Scientist: The target is yeast N-alpha-acetyltransferase 38, an auxiliary subunit of NatC, and the binder is an antibody Fv.

Target sequence: MDILKLSDFIGNTLIVSLTEDRILVGSLVAVDAQMNLLLDHVEERMGSSSRMMGLVSVPRRSVKTIMIDKPVLQELTANKVELMANIV

Starting design: VH: EVQLVESGGGLVQPGGSLRLSCAASGFLVFAYTSHWVRQAPGKGLEWVASIHTYSGETSYADSVKGRFTISADTSKNTAYLQMNSLRAEDTAVYYCARSSVGIDLEGGVVDAIKYWGQGTLVTVSS VL: DIQMTQSPSSLSASVGDRVTITCRASQSIYSSLAWYQQKPGKAPKLLIYSASNLQSGVPSRFSGSRSGTDFTLTISSLQPEDFATYYCQQGGLLWTPYTFGQGTKVEIK

Structure prediction before any mutation:
Amino acid sequence: MDILKLSDFIGNTLIVSLTEDRILVGSLVAVDAQMNLLLDHVEERMGSSSRMMGLVSVPRRSVKTIMIDKPVLQELTANKVELMANIV
Amino acid sequence: EVQLVESGGGLVQPGGSLRLSCAASGFLVFAYTSHWVRQAPGKGLEWVASIHTYSGETSYADSVKGRFTISADTSKNTAYLQMNSLRAEDTAVYYCARSSVGIDLEGGVVDAIKYWGQGTLVTVSS
Amino acid sequence: DIQMTQSPSSLSASVGDRVTITCRASQSIYSSLAWYQQKPGKAPKLLIYSASNLQSGVPSRFSGSRSGTDFTLTISSLQPEDFATYYCQQGGLLWTPYTFGQGTKVEIK
Repeated sequence: MDILKLSDFIGNTLIVSLTEDRILVGSLVAVDAQMNLLLDHVEERMGSSSRMMGLVSVPRRSVKTIMIDKPVLQELTANKVELMANIV
Repeated sequence: EVQLVESGGGLVQPGGSLRLSCAASGFLVFAYTSHWVRQAPGKGLEWVASIHTYSGETSYADSVKGRFTISADTSKNTAYLQMNSLRAEDTAVYYCARSSVGIDLEGGVVDAIKYWGQGTLVTVSS
Repeated sequence: DIQMTQSPSSLSASVGDRVTITCRASQSIYSSLAWYQQKPGKAPKLLIYSASNLQSGVPSRFSGSRSGTDFTLTISSLQPEDFATYYCQQGGLLWTPYTFGQGTKVEIK
């Protein structure tokens, strides 16, 4: 049904919202079978403050939302559609 | 809770300029898409322009390219539509709207315009 | 550009009727389609996203489905408050602009 799955976003920047106004912005490095995320080059934002955290493991239960910028989605979708057309 | 409030609409002569603003309140501002969608009197919805706030990339309907410019000031949680070289066919209610591209934990993508303002009327008439 | 052909342009129905509105995309948009309700003088309201997912707070009598490039909004039992115009919208999934269908006005008999 959906053309993309979470692992297709590896190598791309995700904006992960956690509880209590915490936001992590980082590159998706890995996703495990339980949908835990490994992010690198992470900037944590809390309200008006931020800090760099490097490599961060994010448990699934901590994730409120996962956001991505639309142009990245469009590029990944276009690449996936082209790949599927060539396989079939 | 997120609220969007448009301002800046009014009466303007053909060839004139007008700047619309869309002030948002209630939350996160740096990973969403701002849209302007217009509706001429008695007509359907027409997408006008979008800005993707993380990358700053913009897109426009063919009917407004070169005349309209969308922008955003994320520090003010506000989006703008600069409208130049206005024409009678630009007469409409202009809605600001927001979508965010989400990835659910099953890996599916959600992209829908959830938040809408109440609209501001732009009338282009001699 | 992707064209969204919505039908019918208008319909009249009685309270309790099952109402079906369709949109056809001019090419594949996968499940990248939303349905909106707009009442006179009001902003559009999101009903369905990703073709079939019901938005929070929307009554369960609303549902959406997809078959290829054909998309359907169904109201299982029409209520007086469902008098409105309905729009489908594709979300620019590939490099195409966002596109709305022409709208379907639903009138209660």

How does it sit?

Colleague: Every structure and outcome here is a computed estimate, never a measurement. Numbering runs sequentially along each chain; binder residues are labelled heavy or light, and the rest are the target's.

In CDR-H3, heavy Val101 and heavy Ile103 pair their backbones with a target strand at Ile68 and Ile66, while heavy Asp111 forms a salt bridge with Lys70. CDR-H1 rests on Ile15 and Ile23, CDR-H2 meets Asp69, and CDR-L3 lies along the helix bearing Gln74 and Thr77.

Scientist: Heavy Phe30 touches Ile15, Ile23 and Arg45; heavy Ile103 touches Phe9, Ile66 and Ile68. Does heavy Phe30→His + heavy Ile103→Thr favour or disfavour complex formation?

Colleague: It is predicted to disfavour it, so the start remains our baseline. Histidine keeps only Ile23, and threonine retains the backbone pairing but loses Ile68. Both are more polar, which probably suits these greasy patches less well.

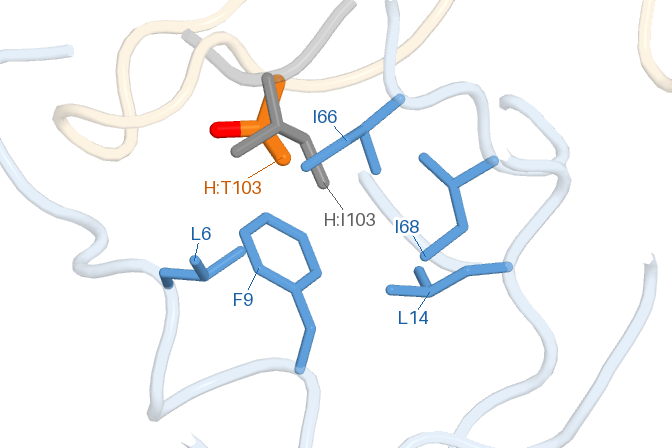
Heavy Ile103→Thr near Phe9, Ile66 and Ile68, with the old side chain gray, the new one orange and target residues blue. In every panel, a dashed line is a polar contact in that particular model; the text counts only contacts that most of the models share.

Scientist: Heavy Gly108, in CDR-H3, has no steady contact. Is heavy Ile103→Val + heavy Gly108→Trp a stronger binder than the baseline?

Colleague: No, it is predicted to be equivalent, and we leave it. Valine touches Leu6 and Ile66, giving up Phe9 and Ile68, while tryptophan reaches Asp2, Leu4 and Lys5. Gains and losses may cancel.

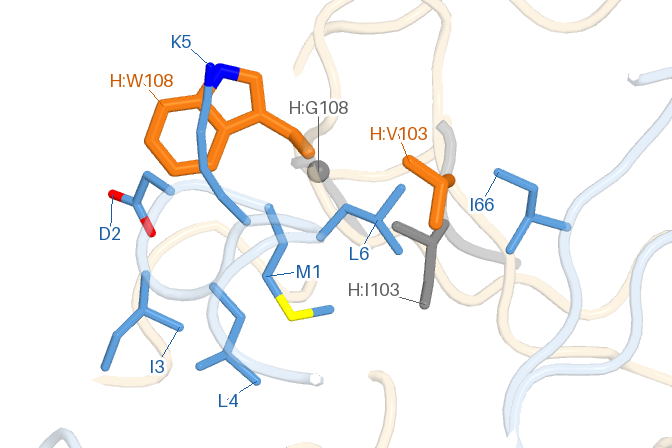
Heavy Ile103→Val + heavy Gly108→Trp beside Ile66 and the target's N-terminal residues.

Scientist: Heavy Ser55, in CDR-H2, hydrogen-bonds to Asp69. Heavy Ser55→Gly + heavy Ile103→Gln: good idea or bad?

Colleague: Bad; predicted binding drops sharply, with no reliable pose to inspect. Removing a hydroxyl beside Asp69 and putting an amide among hydrophobic residues could each contribute.

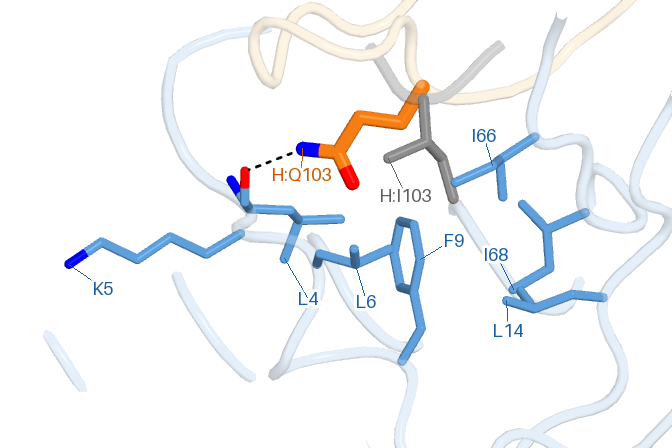
Heavy Ile103→Gln with Leu6, Phe9, Ile66 and Ile68.

Scientist: Heavy Tyr54 rests on Val25 and Asp69, and light Leu93 on Thr77. What does heavy Tyr54→Gln + light Leu93→Arg do to the complex?

Colleague: It greatly weakens it in the prediction, and the placement becomes uncertain. Trading a ring and a leucine for flexible polar side chains may cost packing, but I can't apportion blame.

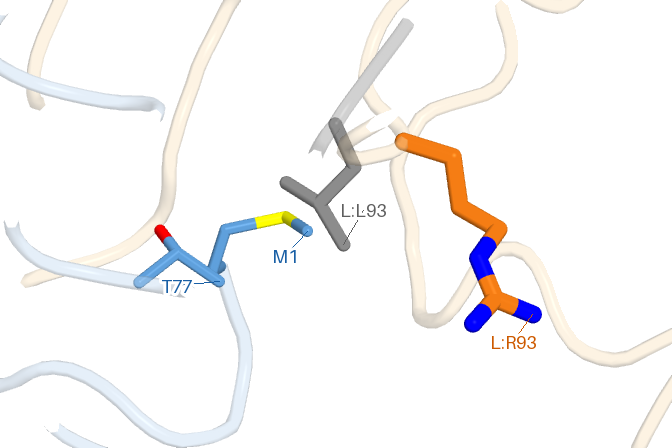
Light Leu93→Arg with Met1 and Thr77.

Scientist: The backbone of light Gly92 hydrogen-bonds to Gln74. Does heavy Ile103→Met + light Gly92→Leu strengthen binding?

Colleague: No, predicted binding gets weaker. Methionine keeps the isoleucine's contacts and adds Lys5 and Leu6, but leucine loses the Gln74 bond and only grazes Met1, Lys70 and Leu73. Perhaps CDR-L3 needs glycine's freedom, or methionine's flexibility offsets its reach.

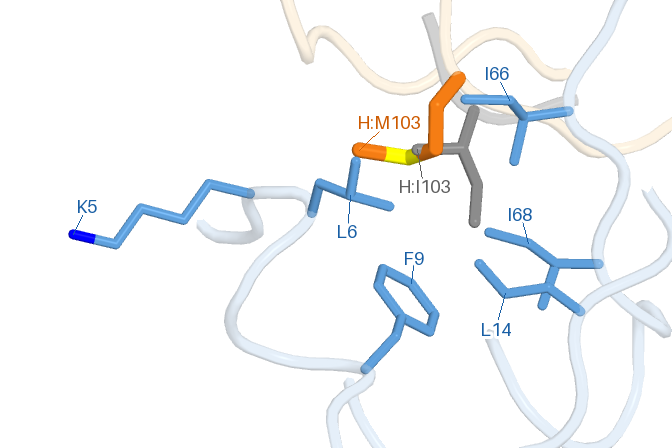
Heavy Ile103→Met among Lys5, Leu6, Phe9, Ile66 and Ile68.

Scientist: Heavy Ser100 brushes Met67, and light Trp95 lies against Gln74 and Glu75. With heavy Ser100→Tyr + light Trp95→Phe, is binding increased, decreased or unchanged?

Colleague: Increased, by prediction, and this candidate becomes the baseline. Tyrosine settles against Met67, while phenylalanine only skims Gln74. Aromatic rings pair well with methionine, a plausible explanation, though neither change appears alone.

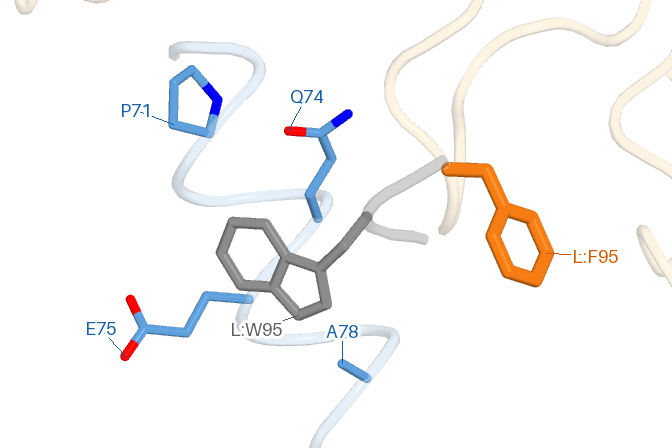
Light Trp95→Phe near Pro71, Gln74, Glu75 and Ala78.

Scientist: Heavy Val101 nestles against Ile68, Lys70 and Leu73, and heavy Val109 against Met1 and Leu73. Is the complex favoured by heavy Val101→Asp + heavy Val109→Trp?

Colleague: It is strongly disfavoured in the model. Tryptophan keeps the same partners. Aspartate retains the backbone bond and Lys70 but stops packing against Ile68 and Leu73, and heavy Ile103 also loses Ile68. Burying a charge there is probably costly, even beside a lysine.

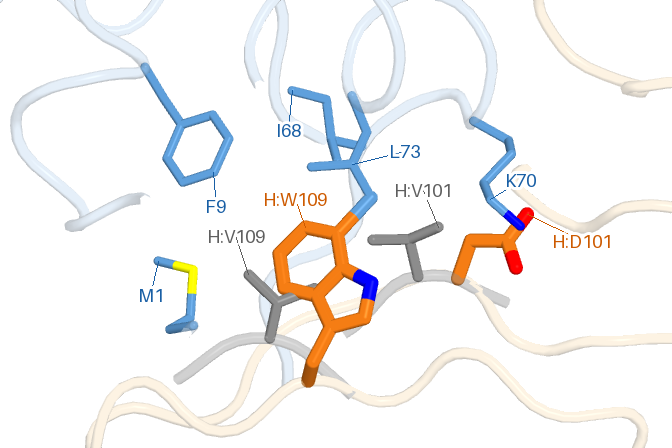
Heavy Val101→Asp + heavy Val109→Trp with Met1, Ile68, Lys70 and Leu73.

Scientist: Heavy Phe30 now touches Ile15, Val25 and Arg45, and light Phe95 skims Gln74. Does heavy Phe30→Val + light Phe95→Asp bind more strongly than the baseline?

Colleague: No, the prediction is about equal, so the baseline stays. Valine covers Ile15 and Ile23, and aspartate finds no steady partner. A smaller hydrophobe apparently serves in CDR-H1, and the light-chain ring seems dispensable.

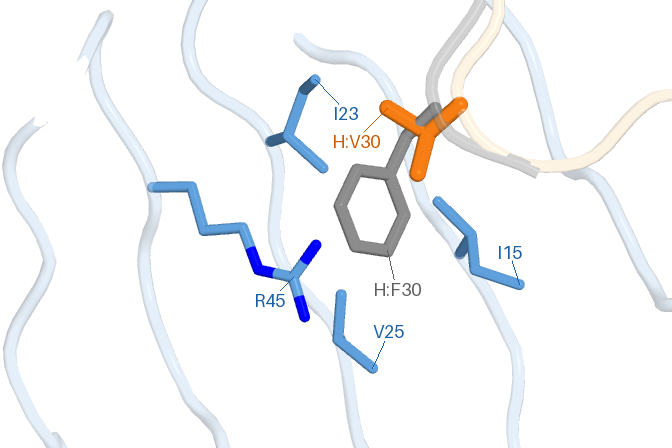
Heavy Phe30→Val with Ile15, Ile23, Val25 and Arg45.

Scientist: In CDR-L3, light Leu94 covers Thr77 and Ala78, and light Tyr98 leans on Lys70. Is light Leu94→Asn + light Tyr98→Trp a good idea?

Colleague: A bad one: expected affinity falls steeply, and no dependable pose emerges. Asparagine may cover the helix poorly, or tryptophan may crowd Lys70, but both are conjecture.

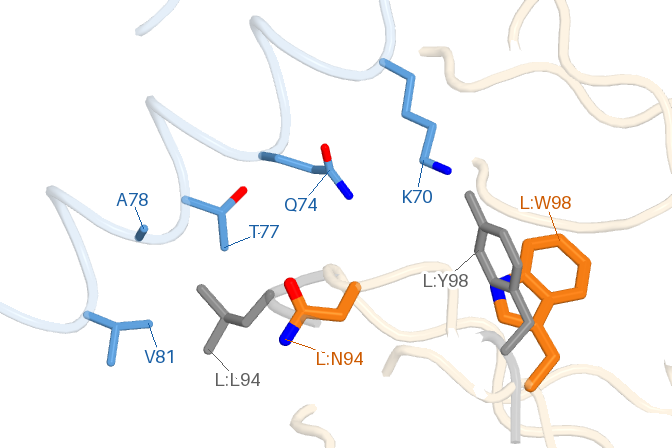
Light Leu94→Asn + light Tyr98→Trp with Lys70, Gln74, Thr77 and Ala78.

Scientist: Heavy Ser55 still bonds to Asp69, and light Tyr98 still meets Lys70. How does heavy Ser55→Asp + light Tyr98→Val affect the strength of the complex?

Colleague: It is predicted to weaken it severely, again without a trustworthy pose. The new carboxylate could repel Asp69, and valine may be too short to reach Lys70.

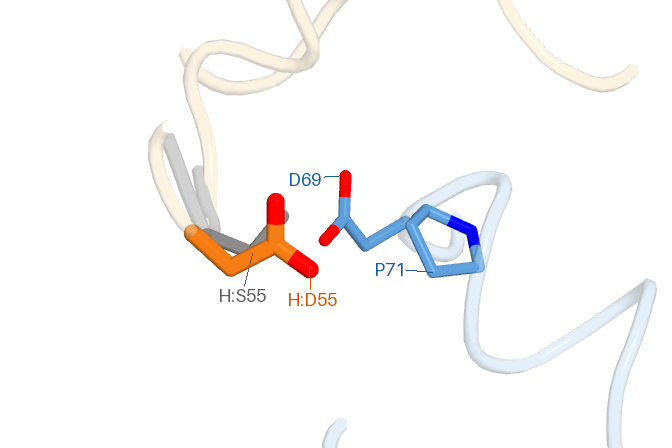
Heavy Ser55→Asp near Asp69 and Pro71, with the variant laid onto the earlier design's pose.

Scientist: Heavy Thr33 grazes Lys70, and heavy Gly102 grazes Ile66. Does heavy Thr33→Ser + heavy Gly102→Leu strengthen binding?

Colleague: Yes, predicted binding strengthens, and both changes carry forward. Serine stays marginal. Leucine takes over Met67 from heavy Tyr100, and heavy Asp111 gains contact with Leu73. A side chain here may both cover the methionine and steady the segment paired with the target's strand.

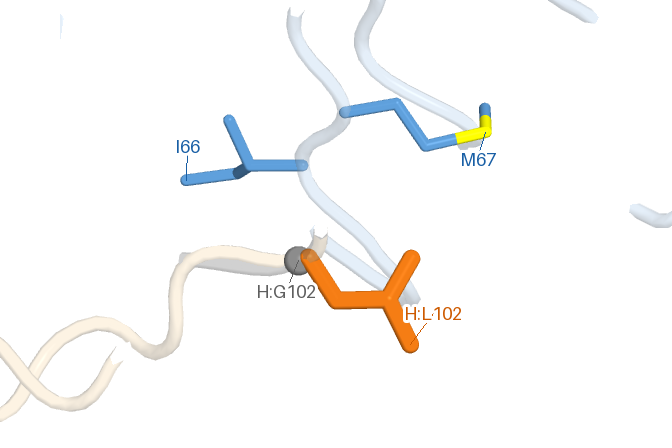
Heavy Gly102→Leu beside Ile66 and Met67.

Scientist: Light Gly91 makes a backbone bond to Lys70, and light Leu93 now touches Met1, Leu73 and Thr77. How would you classify binding with light Gly91→Trp + light Leu93→Phe?

Colleague: Essentially unchanged in the prediction, so we keep the baseline. Tryptophan preserves the backbone bond without adding packing, and phenylalanine holds only Thr77. Light Gly92 loses its Gln74 bond while light Phe95 moves against that residue. The loop seems to rearrange without net benefit.

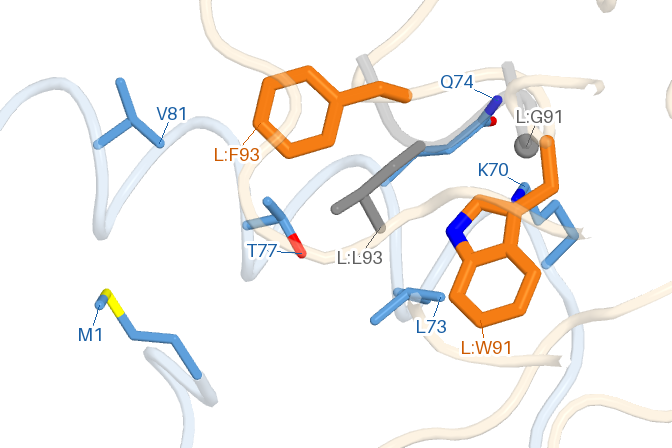
Light Gly91→Trp + light Leu93→Phe with Met1, Lys70, Leu73, Gln74 and Thr77.

Scientist: Heavy Ser55 bonds to Asp69, while light Tyr98 now just brushes Lys70. Does heavy Ser55→Leu + light Tyr98→His favour the complex?

Colleague: No, it is computed to disfavour it heavily. Leucine touches Pro71 but abandons the Asp69 hydrogen bonds; histidine remains marginal. Every replacement of this serine so far fares badly, suggesting that Asp69 needs a donor, although each comes with another change.

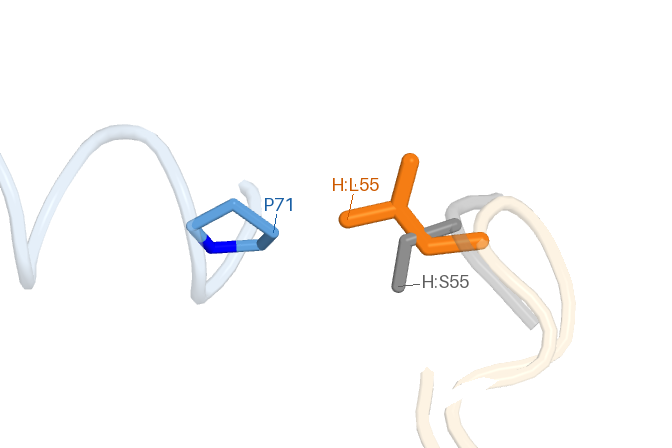
Heavy Ser55→Leu near Pro71, with the old binder laid onto the new pose.

Scientist: Heavy Leu102 covers Met67, and heavy Gly108 grazes Met1. Is heavy Leu102→Val + heavy Gly108→Met the stronger binder?

Colleague: No, it is modelled as equivalent, and the baseline holds. Valine shifts to Thr65, methionine rests on Met1, and heavy Gly107 gains a backbone bond to Leu6. These may compensate for the leucine's lost contact.

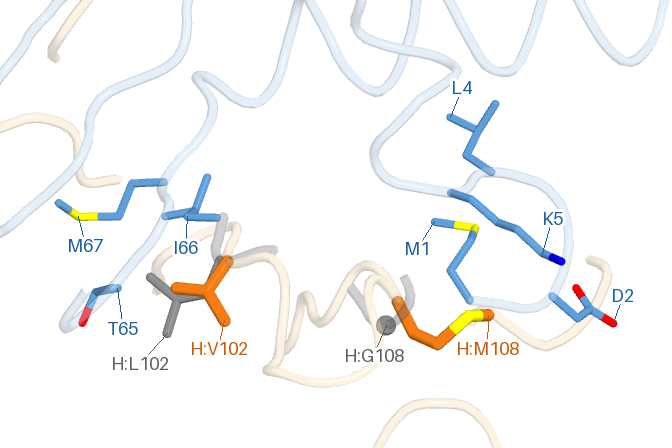
Heavy Leu102→Val + heavy Gly108→Met with Met1, Thr65, Ile66 and Met67.

Scientist: Heavy Tyr54 touches Thr13, Val25 and Asp69; heavy Leu105, in CDR-H3, touches Arg60 and Ile66. Heavy Tyr54→Thr + heavy Leu105→Phe: good or bad for binding?

Colleague: Good; predicted affinity rises, giving a new baseline. Phenylalanine keeps those contacts and adds Leu6, Met35 and Val63, apparently filling a hydrophobic pocket. Threonine hydrogen-bonds to Asp69, as heavy His52 now does, and heavy Val29 takes over Ile15. Either the fuller pocket or the polar pairing could account for it.

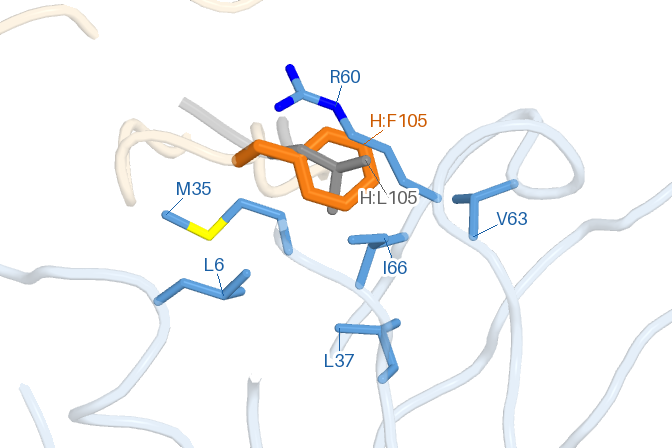
Heavy Leu105→Phe among Leu6, Met35, Arg60, Val63 and Ile66.

Scientist: Heavy Gly107 skirts Leu4, Lys5, Leu6 and Phe9, and heavy Asp111 pairs with Lys70. What does heavy Gly107→Leu + heavy Asp111→Glu do to the complex?

Colleague: It weakens it greatly, by prediction. The salt bridge survives, but leucine only brushes Met1 and Asp2. Light Tyr30 loses Asp2 and Ile3, and light Ser31 loses its backbone bond to Asp2. Added bulk may reshape CDR-H3 and pull the target's N-terminus from the light chain.

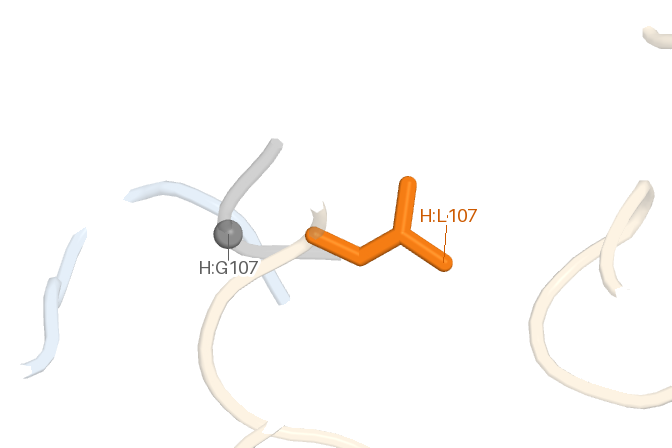
Heavy Gly107→Leu, with the old binder laid onto the new pose and no target residue near enough to draw.

Scientist: Heavy Ala31, in CDR-H1, sits against Asp69, and heavy Glu57 skims Gln74. Does heavy Ala31→Pro + heavy Glu57→Ala strengthen binding?

Colleague: No, predicted binding gets much weaker. Proline still touches Asp69, and alanine has no steady contact. Heavy His52 loses its Asp69 bond and Pro71, and heavy Val29 loses Ile15. Proline's rigid backbone may distort the neighbouring loops.

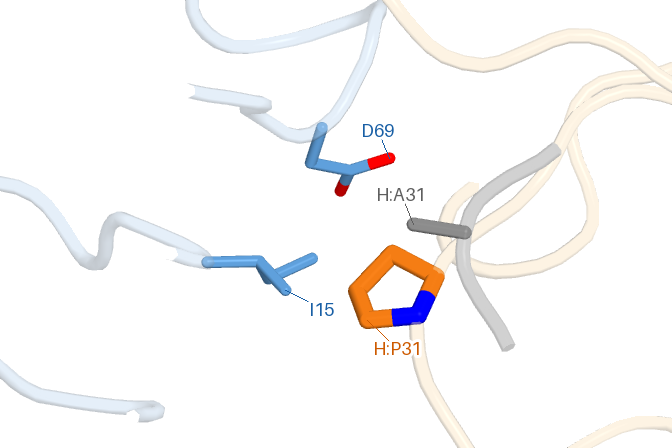
Heavy Ala31→Pro with Ile15 and Asp69.

Scientist: Heavy Ala31 meets Asp69, and light Leu94 rests on Thr77. Does heavy Ala31→Pro + light Leu94→Pro increase binding, decrease it or leave it unchanged?

Colleague: The prediction is a large decrease. The heavy-chain proline moves to Ile15, and the light-chain one touches Thr77 and Ala78. Heavy His52 and heavy Thr54 lose their Asp69 bonds, although heavy Ser55 regains its own. Heavy Pro31 is common to both these candidates, making it the likelier cause.

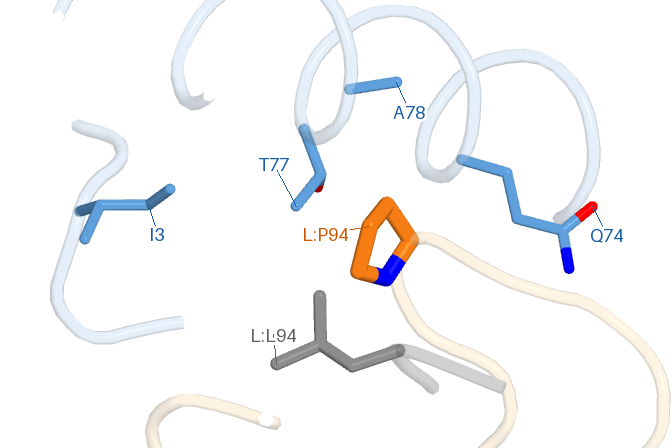
Light Leu94→Pro with Gln74, Thr77 and Ala78.

Scientist: Which design is best overall?

Colleague: The one carrying heavy Thr33→Ser + heavy Tyr54→Thr + heavy Ser100→Tyr + heavy Gly102→Leu + heavy Leu105→Phe + light Trp95→Phe. It is predicted to bind far better than the start, with a confidently modelled interface.

Final design: VH: EVQLVESGGGLVQPGGSLRLSCAASGFLVFAYSSHWVRQAPGKGLEWVASIHTTSGETSYADSVKGRFTISADTSKNTAYLQMNSLRAEDTAVYYCARSYVLIDFEGGVVDAIKYWGQGTLVTVSS VL: DIQMTQSPSSLSASVGDRVTITCRASQSIYSSLAWYQQKPGKAPKLLIYSASNLQSGVPSRFSGSRSGTDFTLTISSLQPEDFATYYCQQGGLLFTPYTFGQGTKVEIK

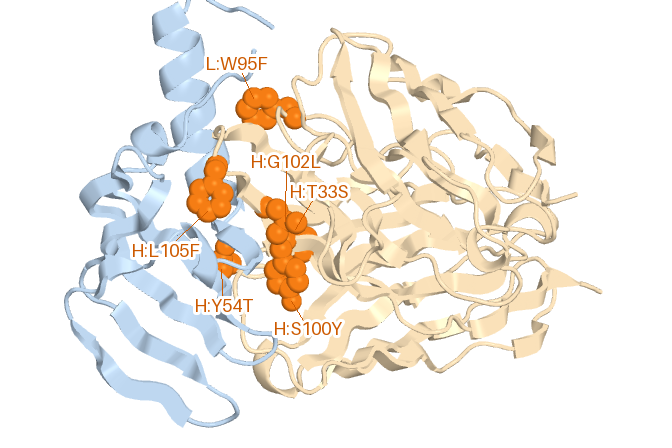
The whole final complex, with the target pale blue, the binder pale orange and side chains that differ from the start as orange spheres.

Scientist: What does this target want from a binder?

Colleague: The predictions favour a hydrophobic CDR-H3 paired with the strand at Ile66 and Ile68. Heavy Val101 and heavy Ile103 anchor it, heavy Tyr100 and heavy Leu102 cover Met67, and heavy Phe105 fills the pocket between Leu6, Met35 and Val63.

Around that core, they favour hydrogen-bond donors for Asp69, here heavy His52 and heavy Thr54, and partners for Lys70, here heavy Asp111 and the hydroxyl of light Tyr98. Nonpolar side chains suit Ile15 and Ile23 under CDR-H1, and the helix under light Leu93 and light Leu94. Heavy position 108 and light position 95 appear tolerant.

Since the changes come in pairs, the cautions are inferences. The predictions argue against polar or charged residues at heavy 101 and 103, proline at heavy 31, bulk at heavy 107 or light 92, and replacing heavy Ser55 or light Tyr98. Above all, they favour filling the hydrophobic surface while keeping Asp69 and Lys70 supplied with polar partners.